# Reading a nanobody interface with an ester cyclase, swap by swap

The target, an ester cyclase from Halobacteria: MQASVVGTNVTEEREPMAATEETNKQLVRRSNDEIWGDGNLDIIEGYVADDYVEHNAASPQTIHGPEGYKENVQIVRSAFPDLEVTTEDVIAEDDKVVTRYTLRGTHEGELMGIEPTGKTIEVQGISIGRFEDETVVEGWSVIDMMSMMQQLGIVETPG

The starting binder, a nanobody: QVQLQESGGGLVQAGGSLRLSCAASGRDFNINTIGWFRQAPGKEREFVTAILWSLGVTNYADSVKGRFTISRDNAKNTAYLQMNSLKPEDTAVYYCAGSNMFVIKGPEKVAYWGQGTQVTVSS

This is the structural model for those sequences.
Amino acid sequence: MQASVVGTNVTEEREPMAATEETNKQLVRRSNDEIWGDGNLDIIEGYVADDYVEHNAASPQTIHGPEGYKENVQIVRSAFPDLEVTTEDVIAEDDKVVTRYTLRGTHEGELMGIEPTGKTIEVQGISIGRFEDETVVEGWSVIDMMSMMQQLGIVETPG
Amino acid sequence: QVQLQESGGGLVQAGGSLRLSCAASGRDFNINTIGWFRQAPGKEREFVTAILWSLGVTNYADSVKGRFTISRDNAKNTAYLQMNSLKPEDTAVYYCAGSNMFVIKGPEKVAYWGQGTQVTVSS
């Protein structure tokens, strides 16, 4: 007696949330390395949504869209041409990725009205990115700006 | 659109005091630094003081150090300029200034201006 083979149409399941979270983490690592570390601005428009909004805890200022994102990268990298971004932790849940990172660089260009000091910085930051369809659509960031200002000599370091 | 509204100007005798206020409002609130510039008749607009909003870091023109104090009230989105020991040389229109820069020492760094308030110091 021979058993029949039943053919069925297999509908592909939606990507599991764990696989989406892993993909989003890889996108953040790529952004840190290629955009911020290497200055590759070409990939911003494929990574950053047209309606992207980024909130900066240091001010009520918001950043809008791929152009705003690109301008921010250019401001930072022109101030610190040797900028290095080290990704310390990457944590994802659902559509959000939290990243803890360290910024290092030498202050050789104007930074938001601060003339070059020639000093080096090493500061930590944390950001959250919210993703849709492998594109970042909303962000929140905090950097240790007091430490940065102290390292640049703009603010006195307490004894 | 950011709007800056100054108040508190007026006439005061030399040696006296005034307090200026600058309230900031607007949905696209793109300001890291708020401060004041002033313009006397026939002169260019000059830097007086500014405060980096997030950190409370202040900067003063040499001519006002020790006499003027800038402060902020985050709940009201308002900066204050306490002007003490006023001199006739302080007579000017005082403009609130807002910028996305961390430091604003020249008017070219300012993104938003208030309409100005007159301060007159009589001898």

The site is largely hydrophobic. The target offers M145, M146, M148 and M149 on a helical stretch, along with loop residues A57 to Q61, E110 to E115, I154 and V155.

Numbering runs sequentially along each chain, without an antibody scheme, and residues belong to the binder unless marked as the target's. All structures and outcomes here are computed predictions that have not been checked by measurement. Each variant is built on, and compared with, the best design so far, called the baseline.

## V to F at position 103

Does this swap make the nanobody bind better?

Result: No, predicted binding is far worse. V103, in CDR3, rests against target I114, and with phenylalanine the binder has no reliable placement. The ring may be too bulky here.

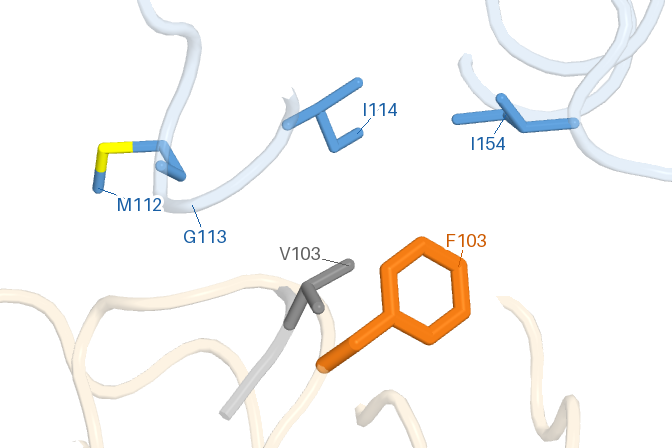
V to F at position 103, with the old side chain gray, the new one orange, and target M112, G113, I114 and I154 blue. Each close-up shows one of several predicted models, with close polar atoms joined by dashes; only those that persist from model to model count as bonds in the text.

## N to L at position 32, L to M at position 55

Do these swaps disrupt association with the target?

Result: Yes, modelled association is badly disrupted. N32 in CDR1 grazes the target's loops, while L55 in CDR2 lies against target M145 and M146. The variant's position is uncertain, and either swap could be responsible.

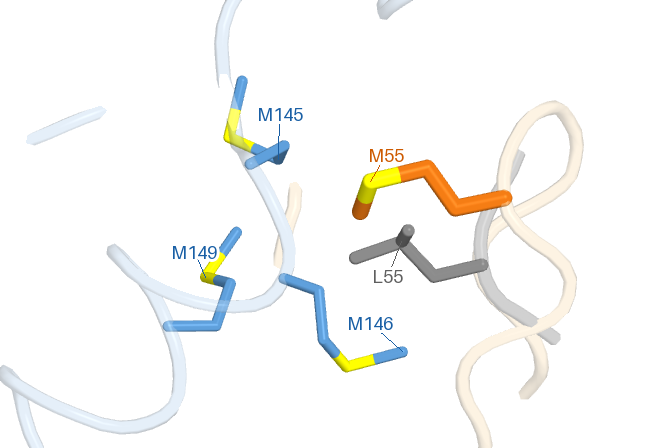
L to M at position 55, near target M145, M146 and M149.

## L to M at position 52

Would this variant hurt the binder's grip?

Result: No, binding is expected to hold steady. L52 in CDR2 only brushes target M145 and M149. Flexible methionine settles against target M149, but brings no clear benefit, so leucine stays.

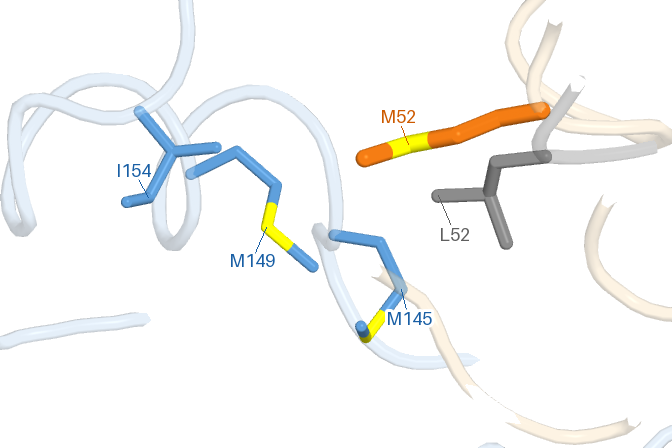
L to M at position 52, beside target M145, M149 and I154.

## S to V at position 54

What does this swap do to affinity?

Result: It leaves predicted affinity about the same. Serine and valine both sit against target A58, which suggests that this CDR2 contact does not depend on the hydroxyl. The baseline keeps serine.

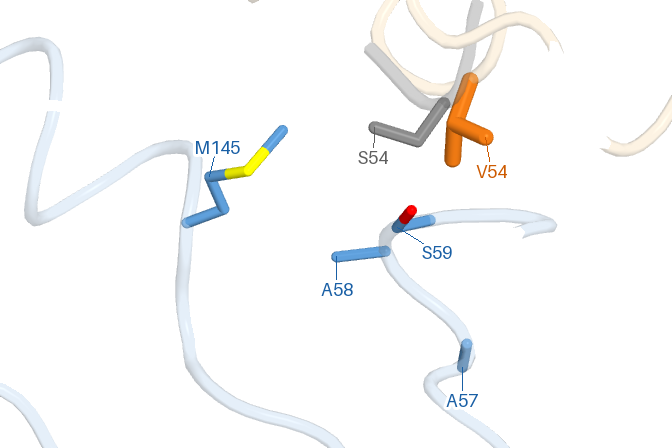
S to V at position 54, with target A57, A58, S59 and M145.

## N to S at position 100, M to Q at position 101

Will these CDR3 swaps let the binder engage more strongly?

Result: No, it is predicted to engage less strongly. N100 skims target M112, and M101 covers target M112 and G113. The variant has no dependable pose. Polar glutamine may suit that surface poorly, though the two effects cannot be separated.

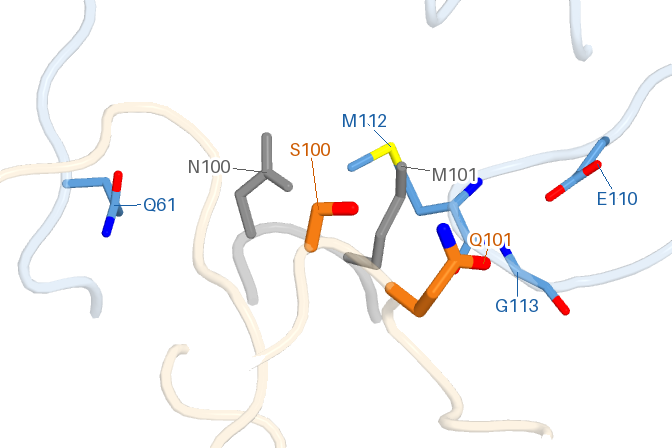
N to S at position 100 and M to Q at position 101, with target Q61, E110, M112 and G113.

## F to R at position 29, L to W at position 52

Does this pair improve binding?

Result: No, computed binding is worse. In CDR1, F29 leans on target P60, whereas arginine finds no lasting partner, and N30 loses its hydrogen bond to target Q61. W52 presses on target M145 and M149, while F102 loses contact with the latter. Either disturbance could matter.

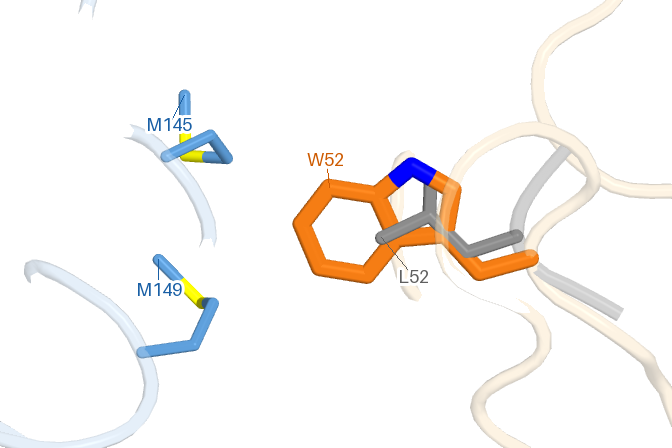
L to W at position 52, beside target M145 and M149.

## N to W at position 32, V to F at position 103

Do these swaps interfere with association?

Result: Yes, predicted association suffers greatly. Large rings replace the lightly contacting N32 and the valine against target I114, and no trustworthy pose emerges. F103 was already damaging alone, so the effect of W32 is unknown.

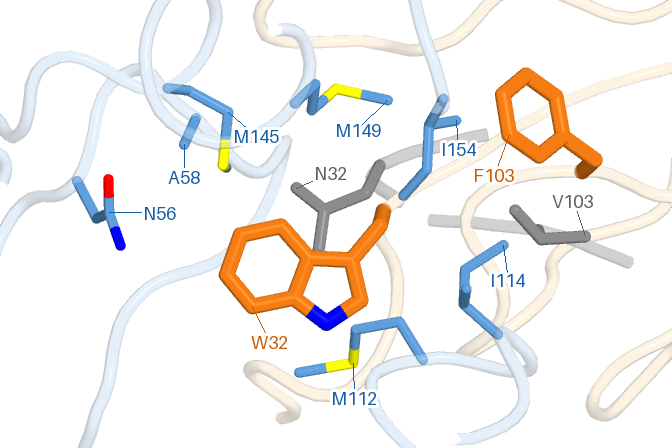
N to W at position 32 and V to F at position 103, amid target residues including A58, M112, I114 and M145.

## L to W at position 52, K to Q at position 109

Would this variant loosen the binder's hold?

Result: Yes, it is expected to weaken binding. Glutamine gives up the salt bridge from K109 in CDR3 to target E110 and only brushes target G113. Again W52 meets target M145 and M149 while F102 loses the latter. The repetition suggests that the rings compete, although W52 is never tested alone.

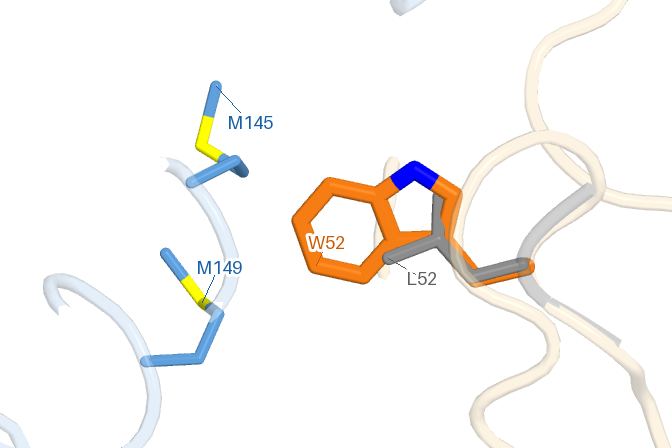
L to W at position 52, with target M145 and M149.

## F to P at position 102

How does this swap affect affinity?

Result: It sharply reduces predicted affinity. F102 in CDR3 nestles among target M112, I114, M145 and M149, and forms a backbone-to-backbone hydrogen bond with target M112. Proline lacks both the aromatic ring and a backbone NH, which may be why the binder cannot be placed reliably.

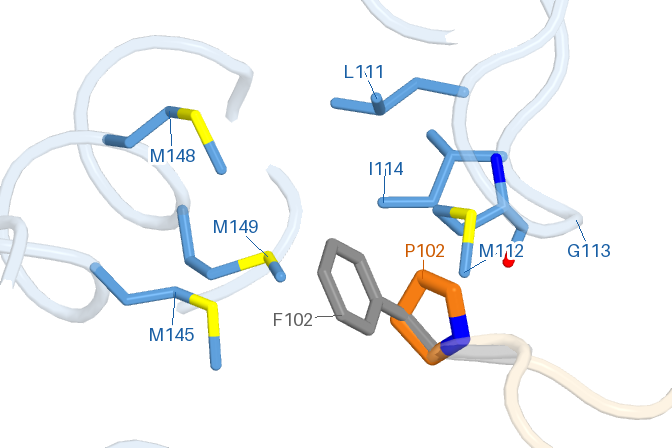
F to P at position 102, laid onto the baseline's pose, with target residues including M112, I114, M145 and M149.

## F to M at position 102

Will methionine here strengthen engagement?

Result: No, modelled engagement is far weaker. Methionine is hydrophobic and keeps the backbone NH, yet the pose again becomes uncertain. The target methionines around F102 seem to prefer a broad, rigid ring to a flexible chain.

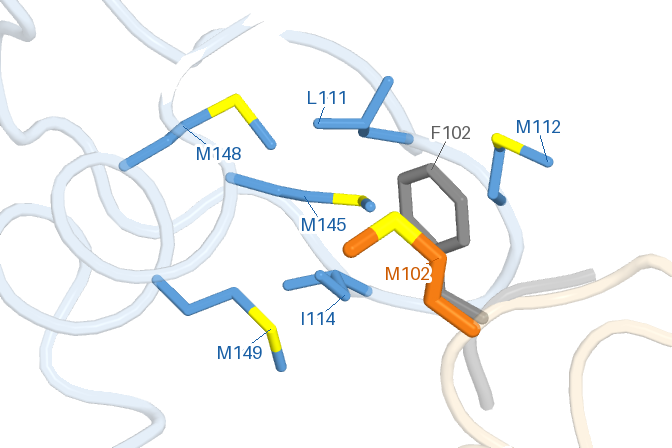
F to M at position 102, among target L111, M112, I114, M145, M148 and M149.

## F to D at position 29, K to N at position 105

Do these swaps make the nanobody bind better?

Result: Yes, predicted binding goes up, and this variant becomes the baseline. D29 keeps the contact with target P60 and adds packing and a backbone-to-backbone hydrogen bond with target Q61, whose bond to N30 disappears. Position 105 in CDR3 has no steady partner before or after. Neither swap can take the credit alone.

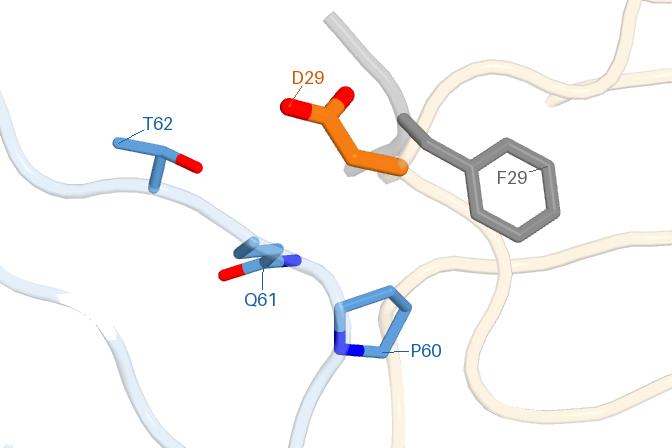
F to D at position 29, beside target P60, Q61 and T62.

## L to G at position 55, N to L at position 100

Does this pair disrupt association?

Result: Yes, computed association is severely disrupted, with no convincing pose. Glycine removes the side chain lying against target M145 and M146, and leucine replaces a polar residue at the edge of target M112. Lost packing is a plausible cause, but either swap may contribute.

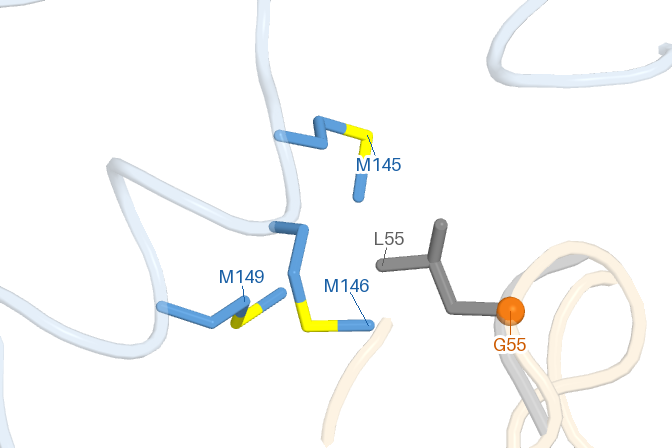
L to G at position 55, laid onto the baseline's pose, with target M145, M146 and M149.

## D to M at position 29

Would this variant hurt the binder's grip?

Result: No, predicted binding holds steady, and D29 stays. Methionine loses the hydrogen bond to target Q61 and only grazes target P60. Those contacts therefore seem insufficient to explain the earlier gain.

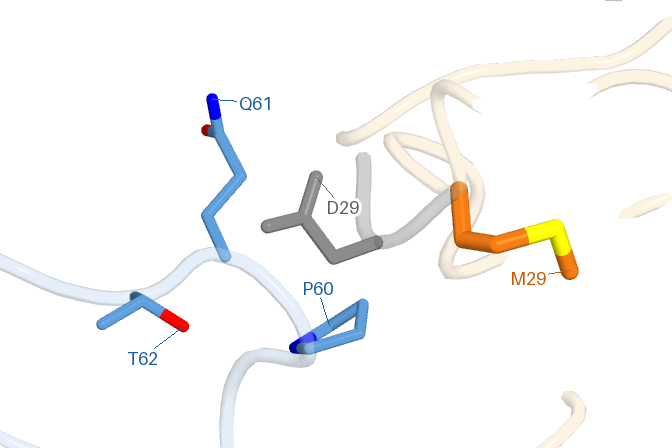
D to M at position 29, near target P60, Q61 and T62.

## K to S at position 109

What does serine here do to affinity?

Result: Predicted affinity hardly moves, so the baseline stands. The salt bridge to target E110 goes, while N105 gains a hydrogen bond to the backbone of target G113. The new bond may compensate, or the bridge may be worth little.

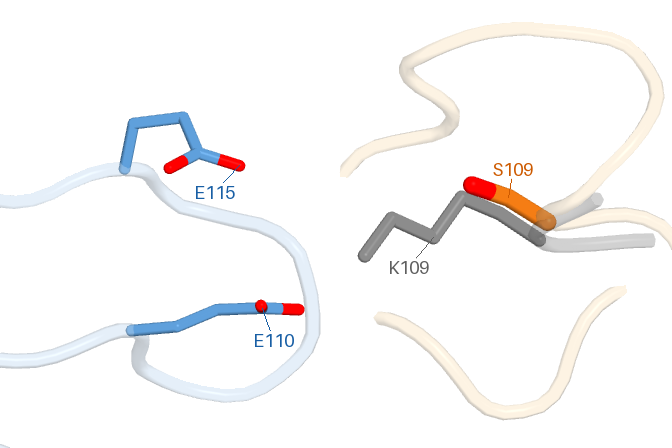
K to S at position 109, with target E110 and E115.

## N to H at position 100, M to T at position 101

Will this pair let the binder engage more strongly?

Result: No, engagement is predicted to weaken. H100 meets target P60 and hydrogen-bonds to its backbone, and N105 bonds to the backbone of target G113. The shorter T101 keeps target M112 but no longer covers target G113. Lost methionine packing may outweigh the added bonds, though neither swap is isolated.

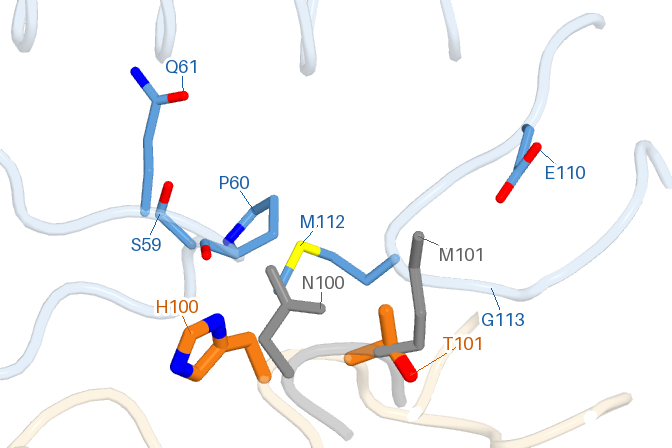
N to H at position 100 and M to T at position 101, with target residues including P60, M112 and G113.

## F to W at position 102

Does tryptophan here improve binding?

Result: Yes, modelled binding rises, and W102 joins the baseline. It keeps the backbone bond to target M112 and the packing against target M112, M145 and M149, while trading target I114 for L111 and M148. L52 now also rests on target M149. The larger ring probably fills this hydrophobic patch more completely.

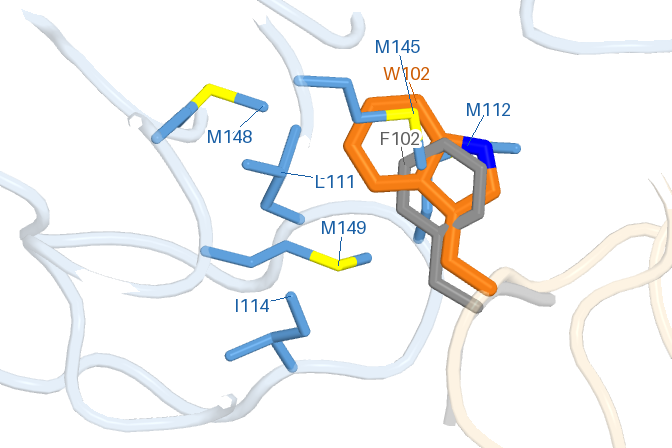
F to W at position 102, among target L111, M112, I114, M145, M148 and M149.

## W to L at position 102

Does leucine here disturb association?

Result: Yes, predicted association weakens. Leucine retains the backbone bond and touches target M112, I114 and M145, but misses target L111, M148 and M149. This supports the idea that side-chain reach matters here.

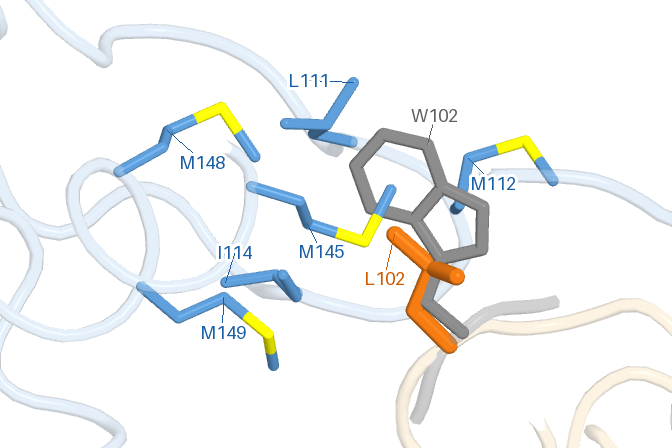
W to L at position 102, with target L111, M112, I114, M145, M148 and M149.

## K to E at position 109

Would this variant weaken the binder's hold?

Result: No, binding is expected to stay about level, and lysine remains. In this baseline, K109 forms salt bridges with target E110 and E115 and lies against target G113. Glutamate puts a negative charge near both acids, while N105 gains a bond to the backbone of target G113. These contacts do not fully explain the tolerance.

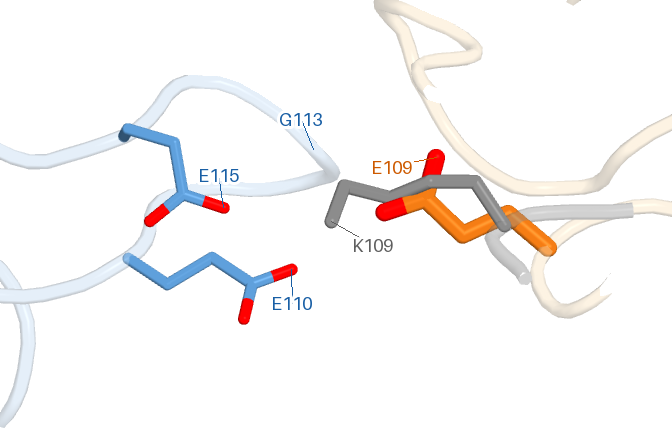
K to E at position 109, beside target E110, G113 and E115.

## The resulting design

The best design overall: QVQLQESGGGLVQAGGSLRLSCAASGRDDNINTIGWFRQAPGKEREFVTAILWSLGVTNYADSVKGRFTISRDNAKNTAYLQMNSLKPEDTAVYYCAGSNMWVINGPEKVAYWGQGTQVTVSS

It carries F to D at position 29, F to W at position 102 and K to N at position 105. Its predicted binding is far better than the starting design's, with moderate confidence in the interface. In this model, N32 hydrogen-bonds to target S59, and both W102 and V103 form backbone bonds with target M112. D29 no longer appears among the steady contacts.

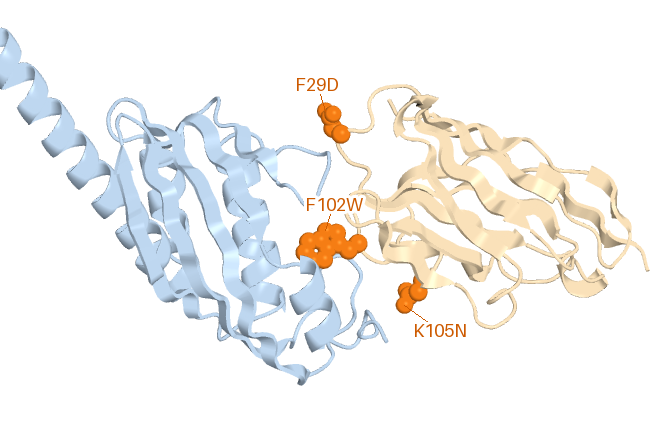
The whole final complex, with the target pale blue, the binder pale orange and the side chains that differ from the start as orange spheres.

## What this target wants from a binder

The predictions favor a large aromatic side chain at position 102, with tryptophan the best of those tried, set among the target's methionines and anchored by backbone bonding to target M112. On either side, they favor keeping hydrophobic M101 and compact V103. In CDR2, L52, L55 and V57 cover target M149, M145 and M146, respectively.

There is latitude elsewhere: methionine is tolerated at positions 29 and 52, valine at 54, and a neutral or reversed charge at 109.

The predictions argue against proline or aliphatic replacements at 102 and phenylalanine at 103. Less certainly, because these swaps came in pairs, they also disfavor tryptophan at 52, large hydrophobic residues at 32, and replacing L55, N100 or M101.